# Side-chain changes in a minibinder against a DUF5615 domain-containing protein

The target was a DUF5615 domain-containing protein from Cyanobacteriota.

Target sequence: MARLYSNENLAIDLVEALRNFNHDILSSNDAGQANQGIPDDEVLDYATLNDRSVITFNRDDFVALHRNGVNHVGIIICKDDRDYLGQAQALHDYLENQVDRLHNRLIRVQRQNQPKSSQKLFVIREYLR

Starting binder sequence: SLAEELAEIIRRAARLAKSPENRERLREMERLVVEERDYDLLREVMRSKDFEDYLLFADEEQDYLLNQIYAYFEEIMAELQ

Predicted structure:
């Protein structure tokens, strides 16, 4: 079970799919922080103070924070891909295989076409700091 | 072959690259596949911070092509194992 914090823009169907895998997701709306224009560094700080990894569609700002050395307990970058169950399944499988928590780690969930196959799979990549 | 397909994907990505640095990096990767067949060095280039930054900030079309490079590379390495 992962403890996650999502901003208000994360698709509700993705949140629900992850909750169905027993992940604990707190949204910015649940935290009373929705629609307040909160800067991304403050979003990351709030999530970190609550021992939650950020899950977001906002790639550029959170990658920049990660590269600048801001401490956090995990950043998960997703795209708004309508296969929310497939994304949630791939992320769930990845998290179940992690030995350690995601402290100061950034991962990205991406759809990838496979060579010599019609299958498209979601894959997770971890990116260096 | 997978190597020929990988080389073509790299060429497409290089034609669309907006940064001279990333375009030259992609042309180096192509030479590693076509001329050198040096997949260990290709892996090192693909794991570099510069290439990961390129992937992380790529627009949608480049993102698709760069992820295809990873997919074909991984398949080649699986066949060589």
């Amino acid at each position: 079970m992962a403890r996650l914090y999502s901003n208000e823009n994360l698709a509700i169907d993705l949140v629900e799919a992850l909750r169905n895998f027993n992940h604990d997701i707190l949204s910015s709306n649940d935290a009373g922080q929705a629609n307040q224009g909160i800067p991304d560094d403050e979003v990351l700080d709030y999530a970190t103070l609550n021992d939650r990894s950020v899950i977001t569609f906002n790639r550029d700002d959170f990658v920049a924070l990660h590269r600048n050395g801001v401490n956090h307990v995990g950043i998960i970058i997703c795209k708004d891909d309508r296969d929310y169950l497939g994304q949630a399944q791939a992320l769930h499988d990845y998290l179940e295989n992690q030995v350690d928590r995601l402290h100061n780690r950034l991962i990205r969930v991406q759809r990838q076409n496979q060579p010599k196959s019609s299958q498209k799979l979601f894959v997770i990549r971890e990116y260096l700091r | 072959s997978l190597a020929e397909e990988l080389a073509e994907i790299i060429r497409r990505a290089a034609r669309l690259a907006k940064s001279p640095e990333n375009r030259e990096r992609l042309r180096e990767m192509e030479r590693l596949v076509v001329e050198e067949r040096d997949y260990d060095l290709l892996r090192e280039v693909m794991r570099s911070k510069d290439f990961e930054d390129y992937l992380l900030f790529a627009d949608e079309e480049q993102d698709y092509l760069l992820n295809q490079i990873y997919a074909y590379f991984e398949e080649i390495m699986a066949e060589l194992q």

All structures and binding effects described here were predicted by a model, and none should be taken as an experimental result.

## Leucine 55 to alanine

The first mutant shortened the binder's Leu55, a helix 4 residue that rested against the target's Tyr127. The prediction was that, with this change adopted, the target would be held more tightly.

Ala55 gave up the Tyr127 contact, and its backbone formed a hydrogen bond to target Arg108. Elsewhere, binder Asn67 lost its hydrogen bond to target Arg125. The smaller side chain may have let helix 4 settle more comfortably against the target. This mutant became the parent sequence.

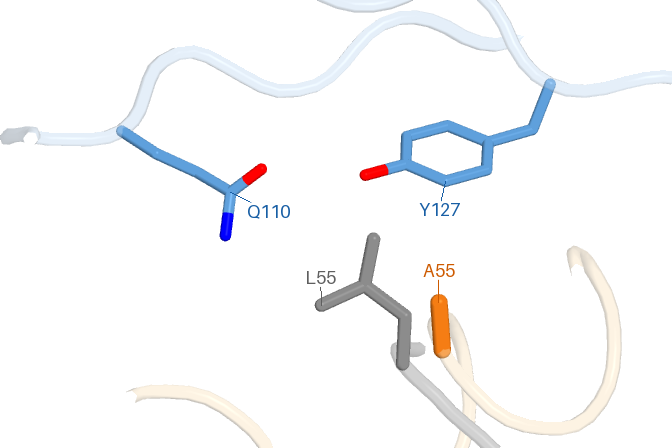
Leucine 55 to alanine, with the old side chain in gray, the new one in orange, and target residues Gln110 and Tyr127 in blue. Dashes in these pictures mark polar contacts in a single prediction; some don't hold up in repeat predictions, and the text doesn't count them.

## Alanine 71 to histidine

On the binder's helix 5, Ala71 sat against the target's Gln112 and Pro115. The histidine mutant was predicted to bind the target worse, so alanine stayed.

His71 hydrogen bonded to Gln112, and binder Asn67 regained its bond to target Arg125. However, binder positions 71, 72 and 75 all lost contact with Pro115, and binder Tyr64 lost its hydrogen bond to target Asn113. The bulky ring probably pushed the target's loop away from the helix.

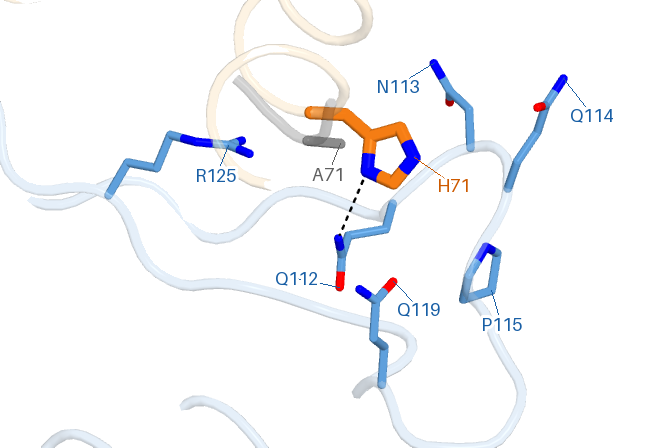
Alanine 71 to histidine, with target residues including Gln112, Asn113 and Pro115.

## Glutamate 75 to alanine

One turn along helix 5, the binder's Glu75 also leaned on target Pro115. Placed in the parent sequence, alanine seemed favorable to predicted binding, and it was carried forward.

Ala75 still touched Pro115. The salt bridge to target Lys116 passed from binder Glu79 to binder Glu5, and the backbone of binder Asn67 gained a hydrogen bond to target Gln112. A methyl group plausibly suited the nonpolar proline ring better than a flexible, charged side chain did.

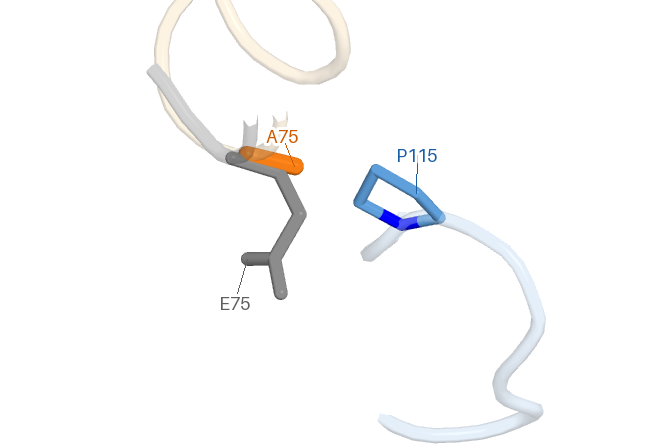
Glutamate 75 to alanine, beside target Pro115.

## Tyrosine 70 to glutamine

The binder's Tyr70, in helix 5, lay against target Arg125. When glutamine was modeled there, the complex was destabilized, and the parent sequence kept its tyrosine.

Gln70 still reached Arg125, and binder Asp63 gained a salt bridge to target Arg59. An aromatic ring offers arginine a broad, electron-rich face, which a small amide probably could not replace.

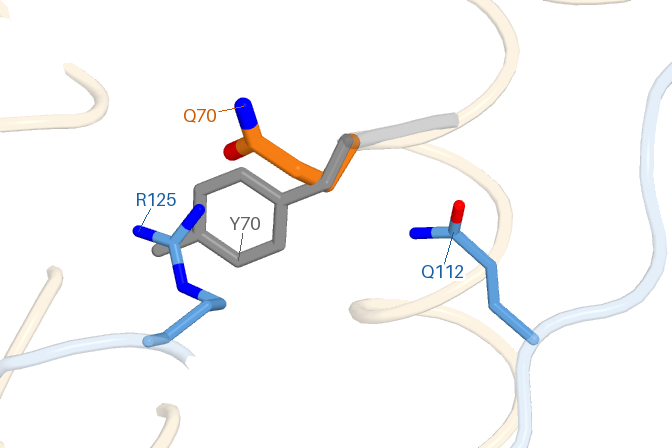
Tyrosine 70 to glutamine, with target Gln112 and Arg125.

## Lysine 49 to leucine

Lys49, in the binder's helix 4, held its positive charge near the target's equally positive Arg67. With leucine in its place, the target was expected to be held far more weakly, and the change was dropped.

The model could not place this mutant on the target reliably. Removing a repulsion would normally help, so the nearby like charge did not explain the result.

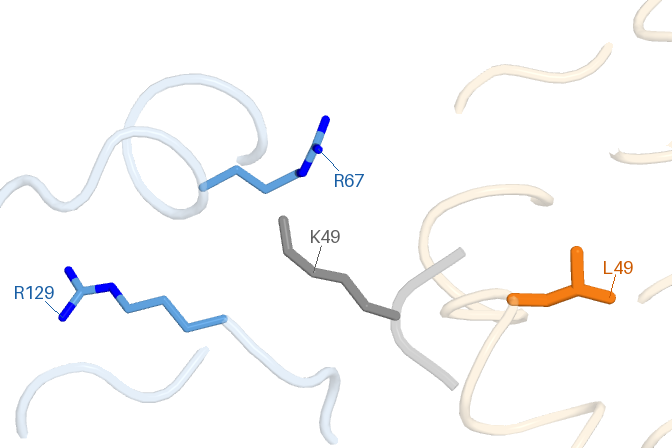
Lysine 49 to leucine, laid onto the earlier design's pose, with target Arg67 and Arg129.

## Leucine 56 to tyrosine

The binder's Leu56, in helix 4, nestled against target Val63 and Tyr127 while its backbone hydrogen bonded to target Arg59. The computed verdict on the tyrosine mutant was much worse binding, so leucine remained.

Tyr56 touched the target's Arg108, Glu126 and Tyr127 and hydrogen bonded to the target backbone from Arg125 to Tyr127, while binder Phe57 gained contact with target Arg67. In exchange, the Val63 and Arg59 contacts disappeared, and binder Glu52 lost its hold on target Tyr127 and Leu128. The larger ring apparently made its new contacts by disturbing a better arrangement.

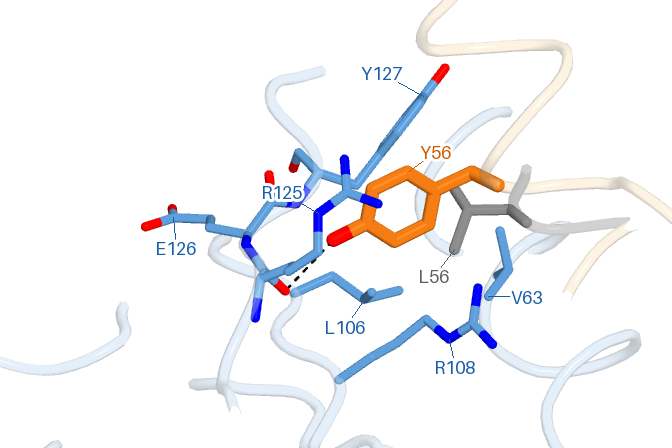
Leucine 56 to tyrosine, with target residues including Val63, Arg108, Glu126 and Tyr127.

## Leucine 56 to phenylalanine

The next mutant replaced the same leucine, beside target Val63 and Tyr127, with a ring lacking the hydroxyl. In the predictions, this change appeared strongly unfavorable to binding, and it was set aside.

No dependable binding arrangement emerged. Since both aromatic residues fared badly, the likely problem was the size and flat shape of the ring rather than tyrosine's hydroxyl.

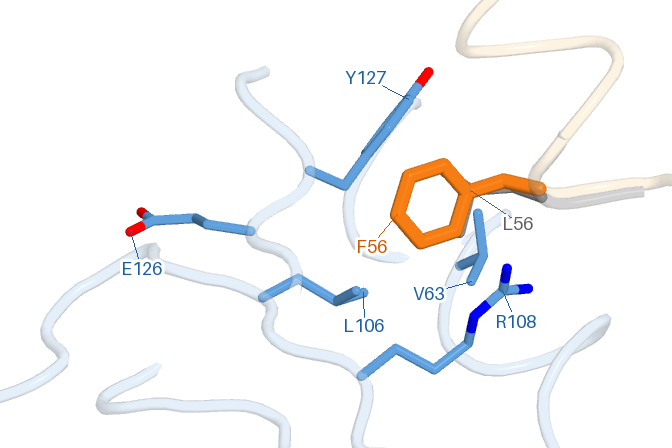
Leucine 56 to phenylalanine, with target residues including Val63, Leu106 and Tyr127.

## Aspartate 63 to leucine

Asp63, in the binder's helix 5, formed a salt bridge with target Arg108. When leucine was modeled, the complex was greatly destabilized, so aspartate was retained.

The mutant's position on the target was too uncertain to read contacts from. Leucine branches much as aspartate does but carries no charge, which suggested that pairing with Arg108 was what mattered.

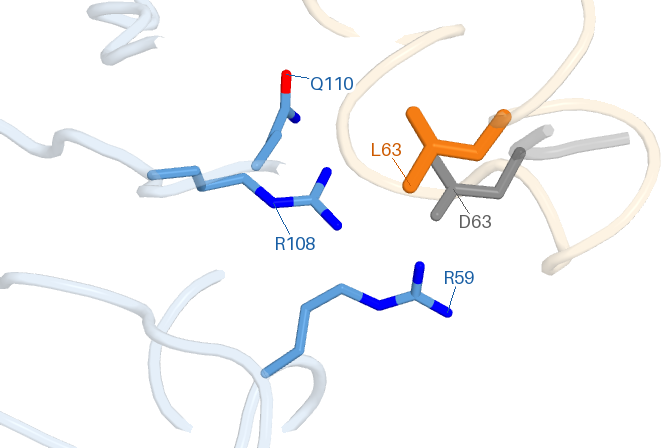
Aspartate 63 to leucine, with target Arg59, Arg108 and Gln110.

## Tyrosine 64 to glutamate

Next door in helix 5, the binder's Tyr64 hydrogen bonded to target Asn113. With glutamate adopted, the model expected a tighter hold on the target, and the change joined the parent sequence.

Glu64 only grazed Asn113, so direct contacts did not account for the gain. One possibility was that extra negative charge suited a target surface rich in arginine and lysine.

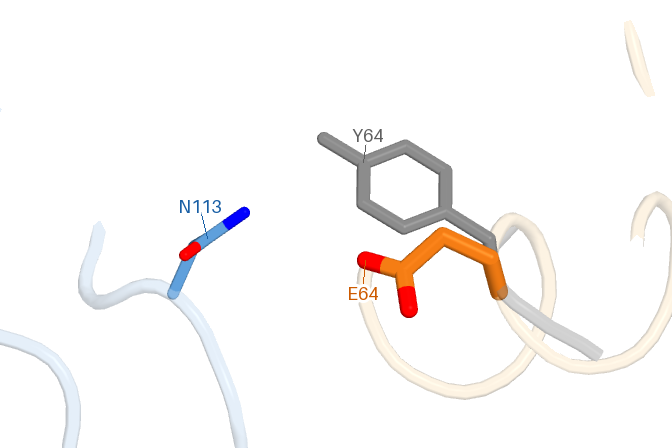
Tyrosine 64 to glutamate, beside target Asn113.

## Asparagine 67 to aspartate

The binder's Asn67, in helix 5, hydrogen bonded to the backbone of target Arg111. It also lay against target Gln112, bonding to it through both side chain and backbone. The aspartate mutant came out as a far worse binder in the prediction and was not kept.

Asp67 gained a salt bridge to target Arg125, as did binder Asp63 to target Lys79, but the side-chain hydrogen bonds to Arg111 and Gln112 vanished. Asparagine's amide can donate hydrogen bonds and a carboxylate cannot, a loss that the new charge pairs seemingly could not repay.

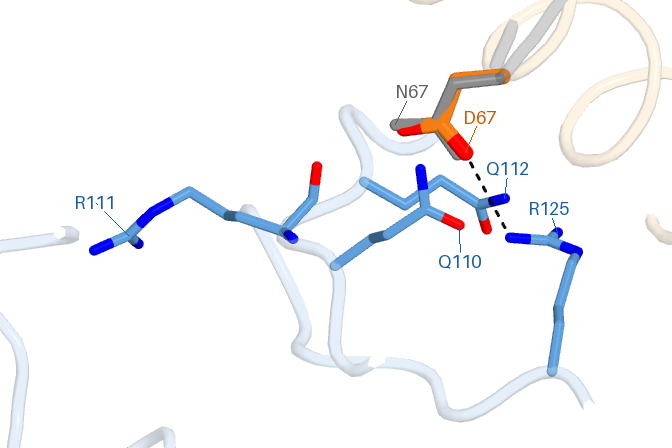
Asparagine 67 to aspartate, with target Gln110, Arg111, Gln112 and Arg125.

## Glutamate 52 to glutamine

Glu52, in the binder's helix 4, touched target Tyr127 and hydrogen bonded to the backbone of target Leu128. Glutamine seemed roughly inconsequential for predicted binding, and the parent sequence stayed as it was.

Gln52 preserved both interactions and also rested against Leu128. Side-chain length and a polar tip appeared to matter more here than charge.

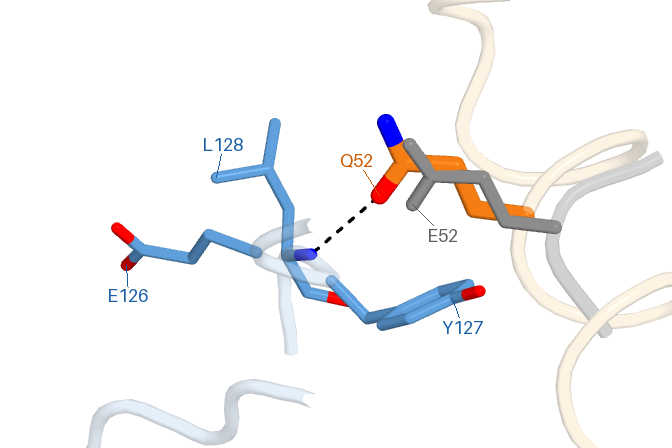
Glutamate 52 to glutamine, with target Glu126, Tyr127 and Leu128.

## Phenylalanine 57 to glutamine

The binder's Phe57, in helix 4, made a nonpolar contact with target Val63. When glutamine was modeled, the complex was stabilized, and this mutant became the parent sequence.

Gln57 traded that contact for a hydrogen bond to target Arg67, and binder Leu56 gained contact with target Arg108. A polar side chain probably suited this charged stretch of target helix, especially with Leu56 still covering Val63.

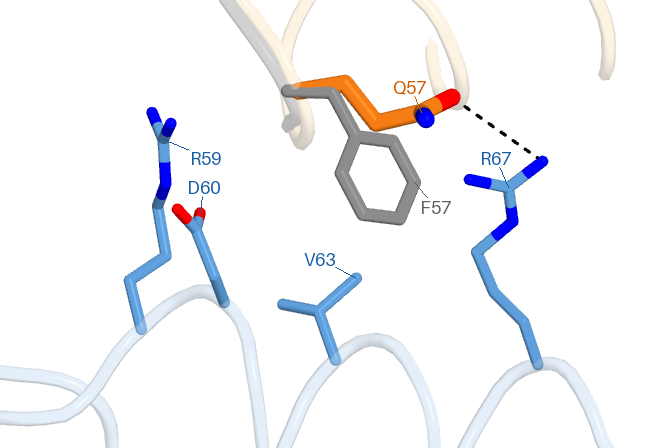
Phenylalanine 57 to glutamine, with target Arg59, Asp60, Val63 and Arg67.

## Asparagine 67 to lysine

This change put a long, positive side chain where binder Asn67 had bonded to target Arg111 and Gln112. The predicted hold on the target became far weaker, and asparagine stayed.

The model found no convincing placement for the mutant. Lysine can donate hydrogen bonds, but it was probably too long to reproduce the amide's geometry, and target Arg125 may have repelled it.

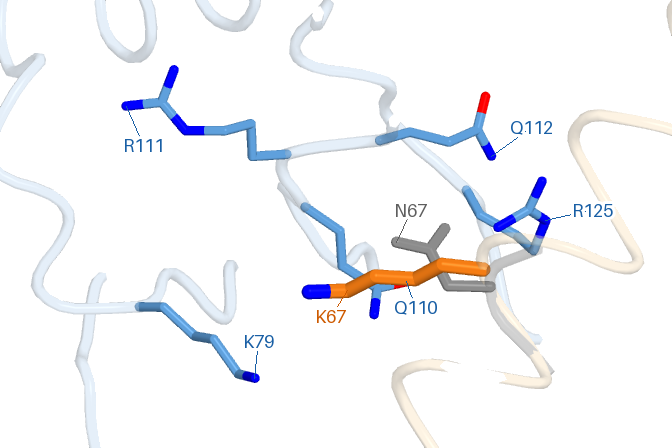
Asparagine 67 to lysine, laid onto the earlier design's pose, with target residues including Arg111, Gln112 and Arg125.

## Glutamate 52 to valine

In the current parent sequence, binder Glu52 rested against target Tyr127. The valine mutant was computed to bind much worse and was discarded.

Val52 merely brushed target Leu128. Binder Leu56 lost its contacts with target Arg59 and Arg108, and binder Asn67 lost its bond to the target's Arg111 backbone. Unlike glutamine, valine is short and branches close to the backbone, so it probably could not reach Tyr127 and let the binder shift.

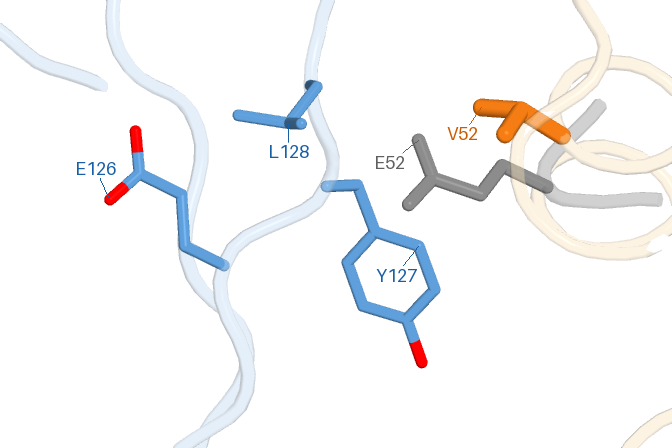
Glutamate 52 to valine, with target Glu126, Tyr127 and Leu128.

## Glutamate 60 to tryptophan

Early in helix 5, the binder's Glu60 formed a salt bridge with target Lys79. Placed in the parent sequence, tryptophan looked highly unfavorable to modeled binding, so glutamate remained.

Trp60 lay against Lys79 but could not balance its charge. The added surface was probably a poor substitute for the ion pair.

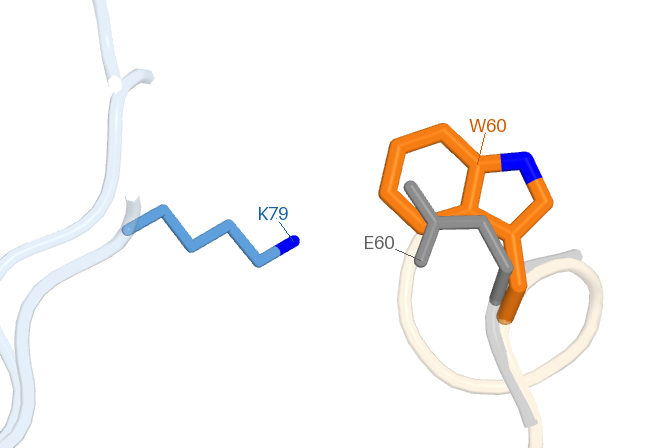
Glutamate 60 to tryptophan, beside target Lys79.

## Glutamine 57 to methionine

Binder Gln57, the hydrogen-bonding partner of target Arg67, was exchanged for a nonpolar residue of similar length. When methionine was modeled, the complex was severely destabilized, and the change was left out.

The predicted arrangement was too uncertain to interpret. Losing the amide may have contributed, though that alone did not explain so large a drop, since phenylalanine had lacked it too.

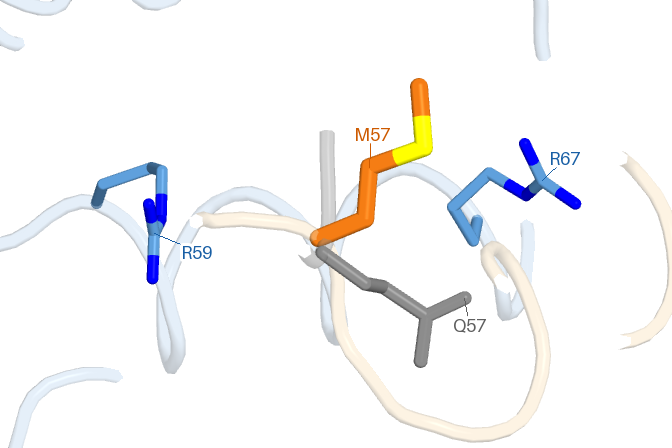
Glutamine 57 to methionine, with target Arg59 and Arg67.

## Glutamine 57 to valine

Here a short, branched side chain replaced the binder glutamine that reached target Arg67. With valine adopted, the target was predicted to be held more weakly, so glutamine was kept.

Val57 made only glancing contact with target Arg59. The Arg67 hydrogen bond was gone, as was binder Leu56's contact with target Arg108. Both had arrived with glutamine, which supported the idea that this position favored a long, polar side chain.

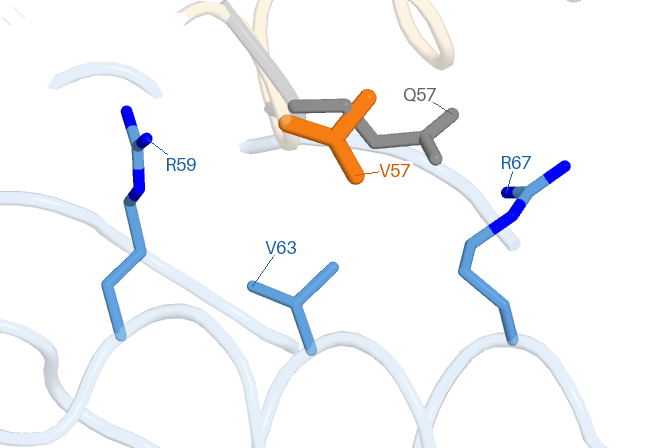
Glutamine 57 to valine, with target Arg59, Val63 and Arg67.

## The final design

The best design in the series combined leucine 55 to alanine, phenylalanine 57 to glutamine, tyrosine 64 to glutamate and glutamate 75 to alanine. Its predicted binding was far better than that of the starting sequence, and its interface was modeled with confidence.

Final binder sequence: SLAEELAEIIRRAARLAKSPENRERLREMERLVVEERDYDLLREVMRSKDFEDYALQADEEQDELLNQIYAYFEAIMAELQ

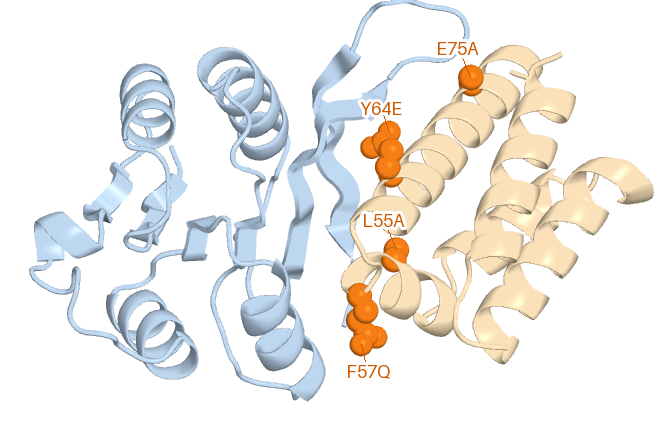
The whole final complex, with the target in pale blue, the binder in pale orange, and side chains that differ from the start as orange spheres.

## What this target wants from a binder

The predictions favored an interface carried by binder helices 4 and 5. On helix 4, they preferred leucine at position 56, against target Val63, Arg108 and Tyr127. Around it they favored a long, polar glutamate or glutamine at 52, a small alanine at 55, and glutamine at 57 to hydrogen bond with target Arg67.

On helix 5, they favored acidic residues at 60 and 63, paired with target Lys79 and Arg108, and asparagine at 67 for its hydrogen bonds to target Arg111 and Gln112. Tyrosine at 70 suited target Arg125, alanines at 71 and 75 suited target Pro115, and glutamate outperformed tyrosine at 64 despite little direct contact. Binder Asp53 and Glu74 also formed salt bridges, with target Arg67 and Arg125 respectively, though neither was varied.

The predictions disfavored aromatic rings at 56, histidine's bulk at 71, either charge at 67, and the nonpolar replacements tried at 49, 52, 57, 60 and 63. Several mutants gained contacts and still lost predicted affinity, so a new interaction was best judged against whatever it displaced.